# Reading a minibinder interface on sigma-70

The target was RNA polymerase subunit sigma-70 from Eubacteriales, possibly a single domain of it. Its site was mostly helical, with a hydrophobic patch bordered by polar and charged residues.

Target sequence: MSNRQLLEKFITENLDNAYRFAYSYTKNSQAAEDVVSESVIKALSAIDTLKNKEFLKTWFYRIIINTAISRIRSEQKIIYIDSKDTDIYEKTFDDYSHITLNEFIEKLDEKYKIVIILRYFEDMTLEEISKVTGENLSTVKSRLYRGLKILKTEMEED

Starting minibinder, 66 residues: SEEEEKKKKHKRRLAKFKKAKKQLEKMAEIYKKAGDPDKYKLYMFQVALLDEITELEKEELAEAAQ

Folding the sequences together gives this model.
Amino acid sequence: MSNRQLLEKFITENLDNAYRFAYSYTKNSQAAEDVVSESVIKALSAIDTLKNKEFLKTWFYRIIINTAISRIRSEQKIIYIDSKDTDIYEKTFDDYSHITLNEFIEKLDEKYKIVIILRYFEDMTLEEISKVTGENLSTVKSRLYRGLKILKTEMEED
Amino acid sequence: SEEEEKKKKHKRRLAKFKKAKKQLEKMAEIYKKAGDPDKYKLYMFQVALLDEITELEKEELAEAAQ
Repeated sequence: MSNRQLLEKFITENLDNAYRFAYSYTKNSQAAEDVVSESVIKALSAIDTLKNKEFLKTWFYRIIINTAISRIRSEQKIIYIDSKDTDIYEKTFDDYSHITLNEFIEKLDEKYKIVIILRYFEDMTLEEISKVTGENLSTVKSRLYRGLKILKTEMEED
Repeated sequence: SEEEEKKKKHKRRLAKFKKAKKQLEKMAEIYKKAGDPDKYKLYMFQVALLDEITELEKEELAEAAQ
């Protein structure tokens, strides 16, 4: 089975997980679909750079992560100009919660945010996170605990 | 005393986290009933994080009691 065939099979089997992961970043269903679609196109274009097929999952998730971050940076520029147009009712509905944990997650340094999302949203093991991020296991553990402690401090402030 | 003030702060934080978790669970339930698995998952992710944050606060309270 060629690397391209392996990638197509992997994508087909993991599309829902990829979408949910992208959604954790974009918080918007259409944007998440766009990230996944763009990531698939990028992955198919770059599959020949994959040297070891055993790393297909981590390699593909790196593409999703980079695509989502790039899209968020572009959307932040646009959203800053036209902010508050969407989900107004959702923000009003959340008014009773003075806890904006999602907002604190968004403010995290990327190195903490990514390990938190991979661990608690994607349910990845520490070993899988180590492979996806390229960080050793002790660094992943340290970043998880540091990120959680930052979030705790932010939630205490009020 | 300083120890008593620390314990009061930890207990206030734990109560705040418990209230926040209950609100996040309400939101998750609303979206589950509405058939929106993406929003459900997003709120349950926040619940899982708040559980971990709560455990860190409990550990700090236990250390302060020593």

Binder helix 2 lay across the target's I105, I116, I117, Y120 and F121, while helix 1 reached target M155, E156 and D158. All structures and binding outcomes here were computed, and none was measured experimentally. Each trial added mutations to the reference, the best binder so far, and was compared with it.

## The middle of helix 2 and its surroundings

In trial 1, introducing L42R/L50E greatly decreased predicted affinity. Binder L42 had rested against target K27, and L50 had grazed target L101 and M155. The binder now sat differently, with R42 forming a salt bridge to target D158 and E50 one to target K152. Salt bridges gained by abandoning a pose need not be worth what was given up.

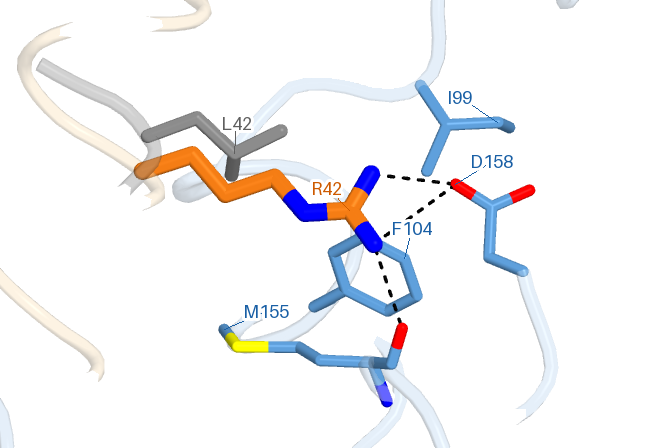
L42R near target F104, M155 and D158, with the old binder laid onto the new pose; close-ups show old side chains gray, new ones orange and target residues blue. The close-ups each come from a single predicted structure, whose polar contacts are dashed; some don't hold up in repeat predictions, and the text doesn't count them.

In trial 2, A20K/Q46I made the binder a weaker predicted partner. Binder A20 had brushed target M155, whereas K20 found no lasting contact. Binder I46 kept the glutamine's neighbors, target L101 and N102, and added I99, but binder L42 left target K27. Isoleucine cannot hydrogen bond through its side chain and suits helices less well, either of which may have mattered.

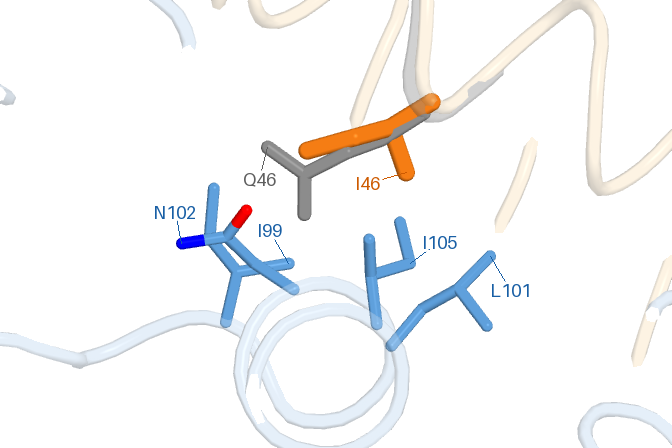
Q46I beside target I99, L101, N102 and I105.

Trial 3 examined K39L/F45Y, and predicted binding fell sharply. Binder L39 lost the lysine's salt bridge to target E90. Binder F45 had reached target I105, I116, I117, Y120 and F121, but Y45 no longer met I116 or I117. A hydroxyl is costly to bury without a partner, which may have kept the ring out of this hydrophobic pocket.

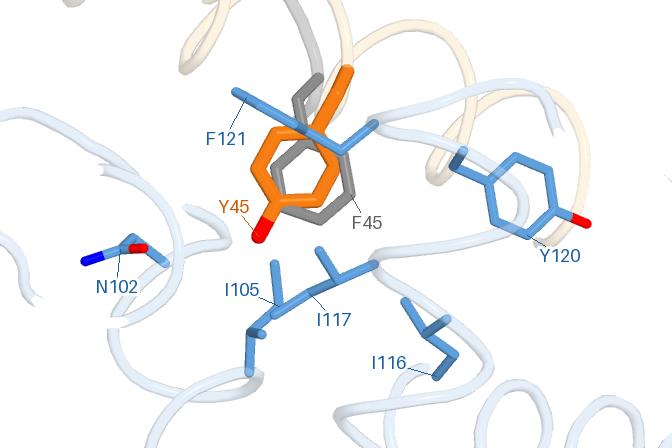
F45Y among target I105, I116, I117, Y120 and F121.

Introducing K16M/E57F in trial 4 lowered predicted affinity substantially. Binder K16 had hydrogen bonded to the backbone of target M155 and D158, which the methionine side chain could not do. Binder F57 lay against target K152 and E156, replacing a salt bridge to K152 with a nonpolar ring between charges. Both mutations removed polar interactions, so either could have been responsible.

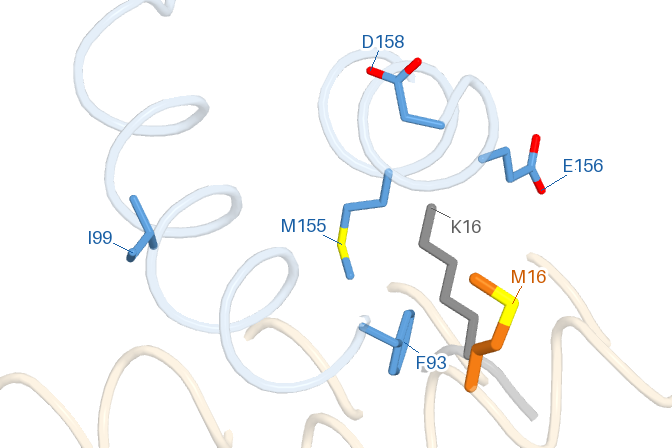
K16M with target M155, E156 and D158.

In trial 5, R13K/F45L made modelled binding much weaker. Binder K13 preserved the arginine's salt bridge to target E156. Binder L45 kept target Y120 and F121 and reached D123, but lost the pocket's isoleucines as the pose shifted. This pointed toward position 45, where leucine probably could not fill the space of a phenyl ring.

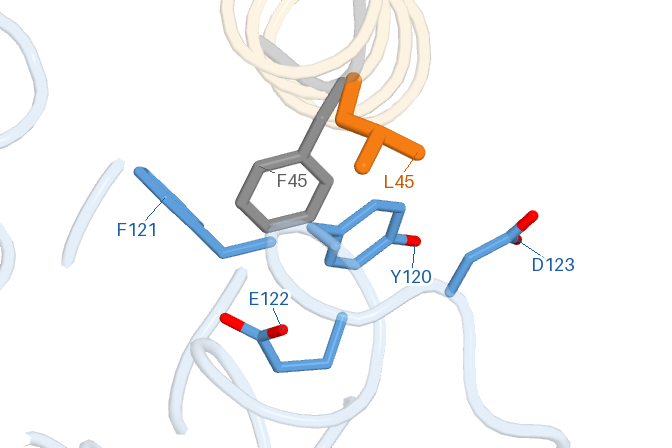
L45, replacing F45, near target Y120, F121 and D123, with the old binder laid onto the new pose.

## Along the binding face of helix 2

Trial 6 tested Y43R/I53Y, and predicted binding was greatly diminished. Binder Y43 had hydrogen bonded to target D94, and I53 had nestled against target L151 and K152. The variant could not be placed reliably, leaving its contacts unknown. Crowding by the larger tyrosine at 53 was only a possible explanation.

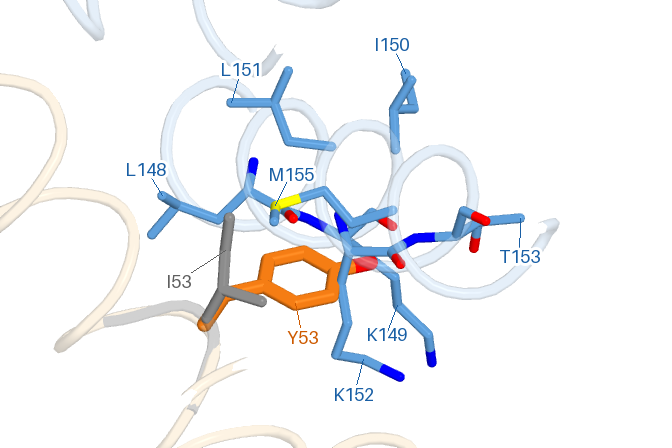
I53Y near target L148, L151, K152 and M155, with the variant laid onto the earlier pose.

Introducing K16R/L49D in trial 7 caused a large drop in predicted affinity, again without a trustworthy pose. Arginine could in principle donate hydrogen bonds to the target backbone as binder K16 had. Aspartate, however, put a charge where binder L49 had met target I105, I116 and Y120. The cost of stripping water from that carboxylate was the likelier cause.

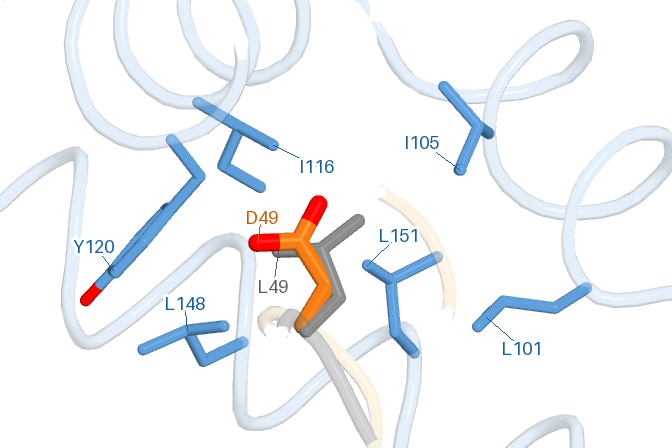
L49D near target I105, I116 and Y120, with the variant laid onto the earlier pose.

In trial 8, A20L/D38P left the binder predicted to bind about as well as before. Binder L20 merely grazed target M155, like the alanine. Binder P38 gave up the aspartate's hydrogen bond to target Y19 and its contact with Y23, and only brushed target D16. Those peripheral interactions therefore seemed dispensable.

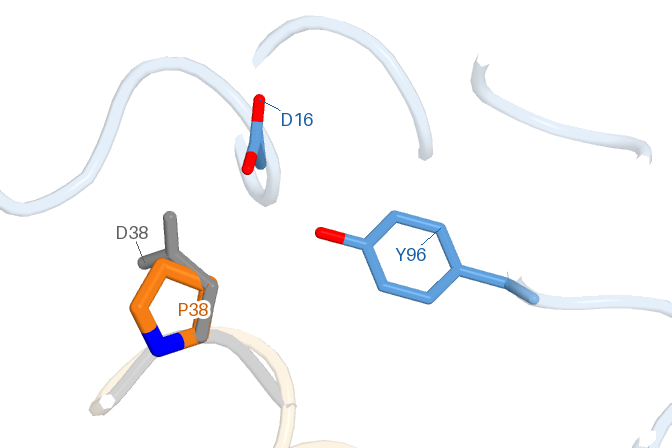
D38P near target D16 and Y96, with the old binder laid onto the new pose.

Trial 9 examined F45M/I53Q, and computed binding deteriorated severely. In an altered pose, binder M45 met target Y120 and L148 instead of the pocket's isoleucines. Binder Q53 held no stable contact where isoleucine had met target L151 and K152. Flexible methionine and polar glutamine probably matched these surfaces poorly, though their effects could not be separated.

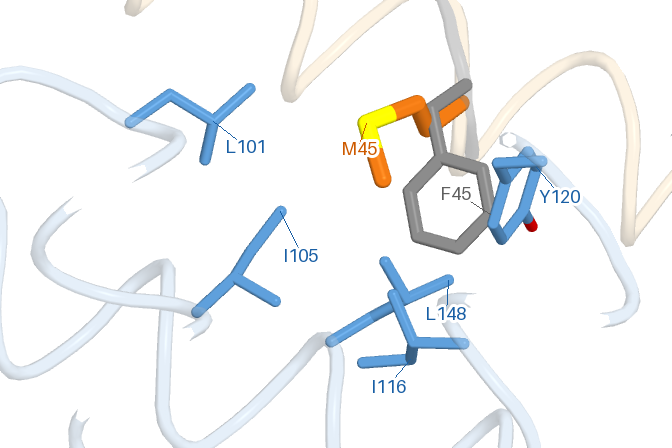
F45M with target I105, I116, Y120 and L148, the old binder laid onto the new pose.

## The central patch and its rim

Introducing L42W/A48K in trial 10 increased predicted affinity. Binder L42 had touched only target K27, while W42 also reached S24 and F121 and hydrogen bonded to N102. Tryptophan offers both a broad ring and an NH donor, a good match for this mixed surface. Binder K48, replacing an alanine with no lasting contact, hydrogen bonded to the target Y120 backbone and formed a salt bridge with target D123. Either or both may have helped, and the pair was carried forward in the new reference.

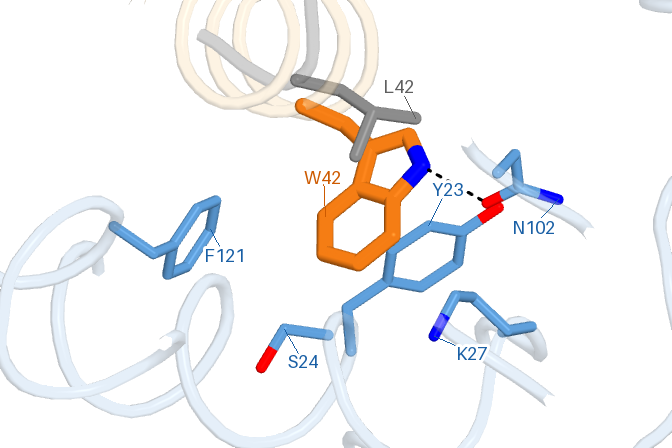
L42W among target Y23, S24, K27, N102 and F121.

In trial 11, E52G/E60I made no appreciable difference to predicted binding. Binder G52 lost most of the glutamate's contact with target Y120 and L148. Binder I60 gave up a salt bridge to target K152 but also removed a negative charge near target E156. Binder L49 gained contact with target L101 and L151, so losses and gains may have balanced. The reference stayed unchanged.

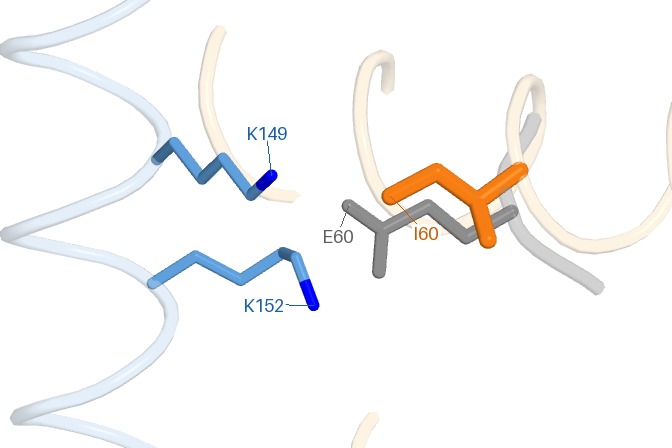
E60I beside target K149 and K152.

Trial 12 tested D38Q/L50V, and modelled binding was essentially unaffected. In this reference, binder D38 touched target Y19 and paired with target R20, whereas Q38 lay against target D16. Binder V50 met target M155 more closely than the leucine had. Position 38 again appeared tolerant, but neither mutation was kept.

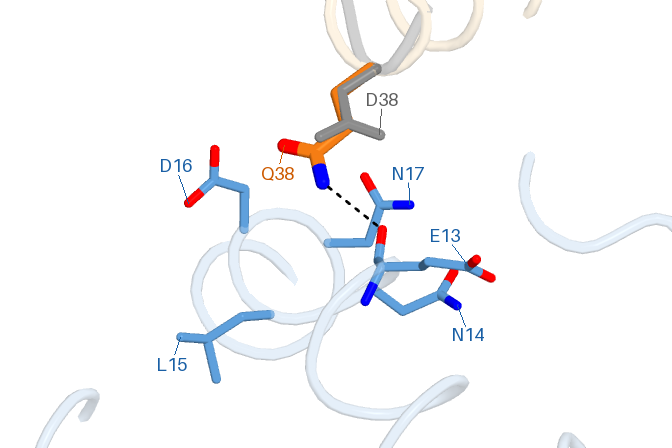
D38Q near target D16 and N17, with the old binder laid onto the new pose.

Introducing K16Q/F45I in trial 13 decreased predicted affinity greatly. Binder Q16 lost the lysine's backbone hydrogen bonds and only skimmed target E157. Binder I45 retained target Y120 and F121 but missed I105, I116 and I117, and binder W42 lost its hydrogen bond to target N102. As with leucine, being hydrophobic was apparently insufficient without the ring's shape.

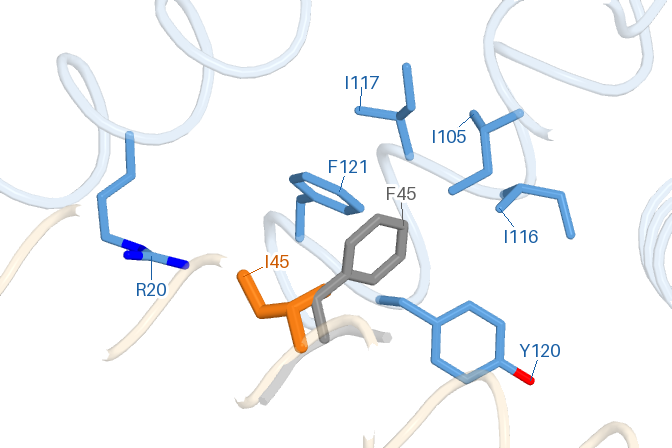
F45I with target I105, I116, I117, Y120 and F121.

In trial 14, Y31G/L50M left predicted binding roughly level with the reference, which stood. Binder G31 lost only the tyrosine's faint contact with target D85 and T86. Binder M50 settled more firmly against target L101 and M155, while binder W42 slipped from target S24 and K27. As with valine at 50, closer local packing came with no net benefit.

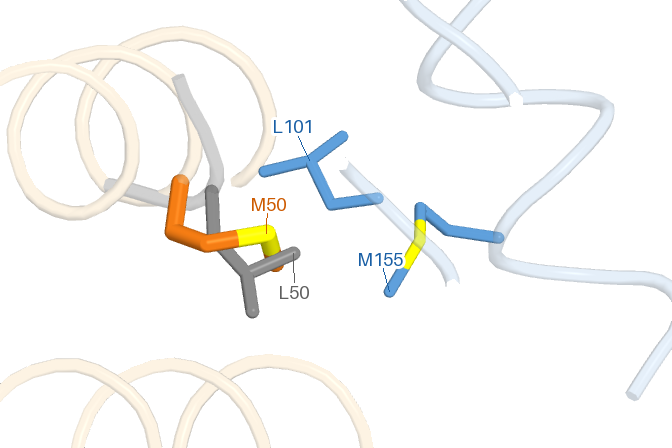
L50M beside target L101 and M155.

## Around target K152 and E156

Trial 15 examined R13N/E57T, and predicted binding was enhanced. Binder N13 exchanged the arginine's salt bridge to target E156 for a hydrogen bond. Binder T57 only grazed target K152 and E156, giving up the glutamate's attraction to the former but also its repulsion from the latter. Binder K16 gained a hydrogen bond to the target E156 backbone. Small neutral polar groups may have suited this patch of mixed charge, and both mutations entered the reference.

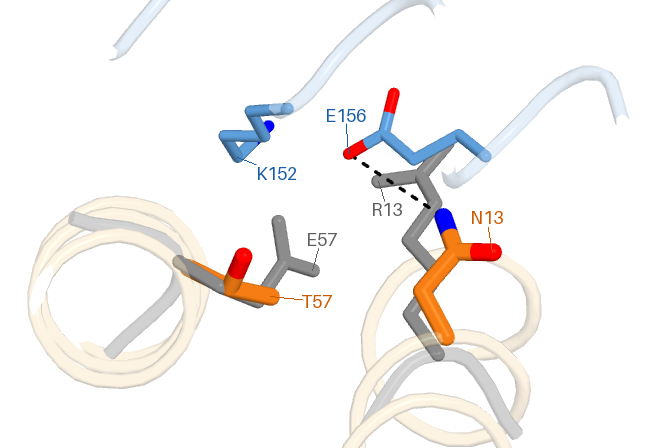
R13N and E57T with target K152 and E156.

Introducing N13E/K41P in trial 16 reduced predicted affinity. Binder E13 formed a salt bridge with target K152, but replaced the hydrogen bond to target E156 with a like-charge approach. Binder P41 still touched target F121 and removed a positive charge near target R20, yet proline can distort a helix, and binder F45 lost target I105. Repulsion or distortion could each have explained the decline.

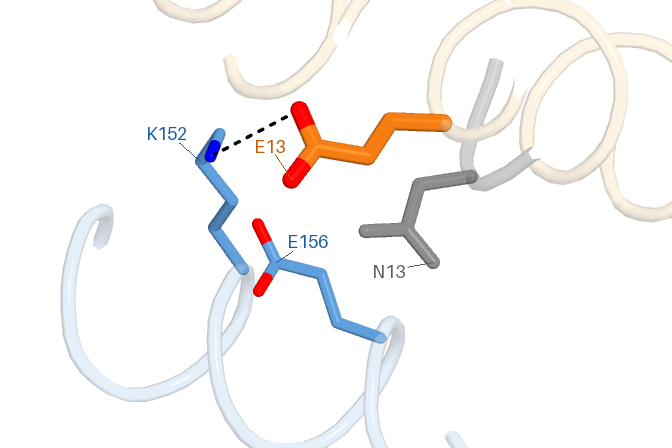
N13E beside target K152 and E156.

In trial 17, Q46M/L56M weakened predicted binding. Binder M46 added contact with target I105 but lost the glutamine's hydrogen bond to the target N102 backbone. Binder M56 touched the same target residues as the leucine: Y145, L148, K149 and K152. Binder N13 also lost its hydrogen bond to target E156. The extra nonpolar contact apparently did not repay these polar losses.

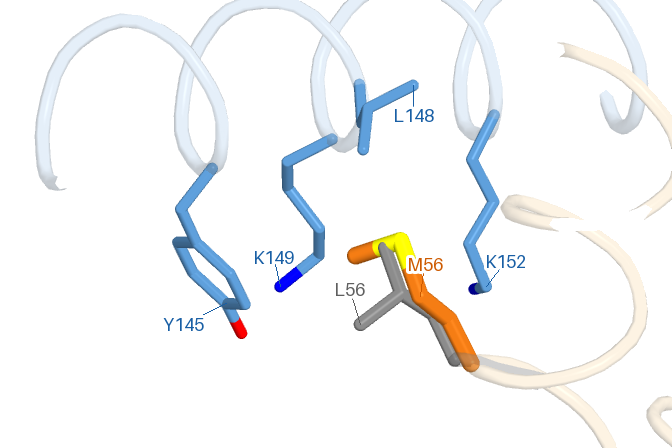
L56M among target Y145, L148, K149 and K152.

## The interface as a whole

The best design came from trial 15 and carried R13N/L42W/A48K/E57T. It was predicted to bind far better than the start, with a confidently modelled interface.

Final sequence: SEEEEKKKKHKRNLAKFKKAKKQLEKMAEIYKKAGDPDKYKWYMFQVKLLDEITELTKEELAEAAQ

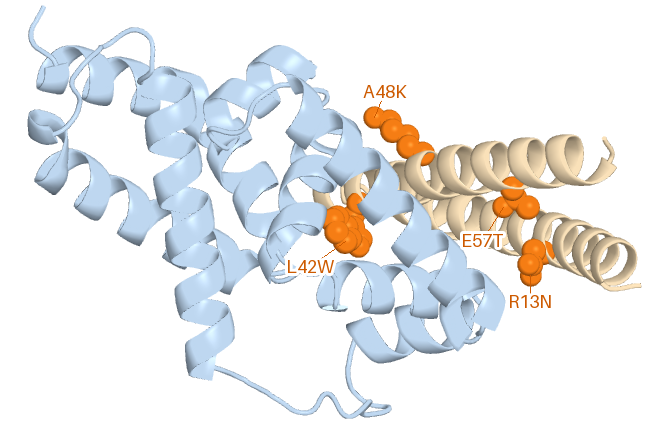
The final complex, with the target pale blue, the binder pale orange and side chains that differ from the start as orange spheres.

Because mutations came in pairs, individual preferences remained inferences. The predictions favored a hydrophobic center with binder F45 in the pocket of target I105, I116, I117, Y120 and F121, supported by nonpolar L49 and I53. Every variant replacing one of these residues fared much worse. Beside that center, they favored the pairing of binder W42, a large ring with a donor for target N102, and K48, a positive charge for target D123.

They also favored keeping polar donors at binder Q46 and K16, facing target backbone groups, and placing small neutral polar residues at binder 13 and 57 near target K152 and E156. Binder 38 tolerated change, and 50 accepted other nonpolar residues. The changes to avoid were reshaping the ring at 45, putting charge into the hydrophobic center, and trading well-placed hydrogen bonds for nonpolar bulk.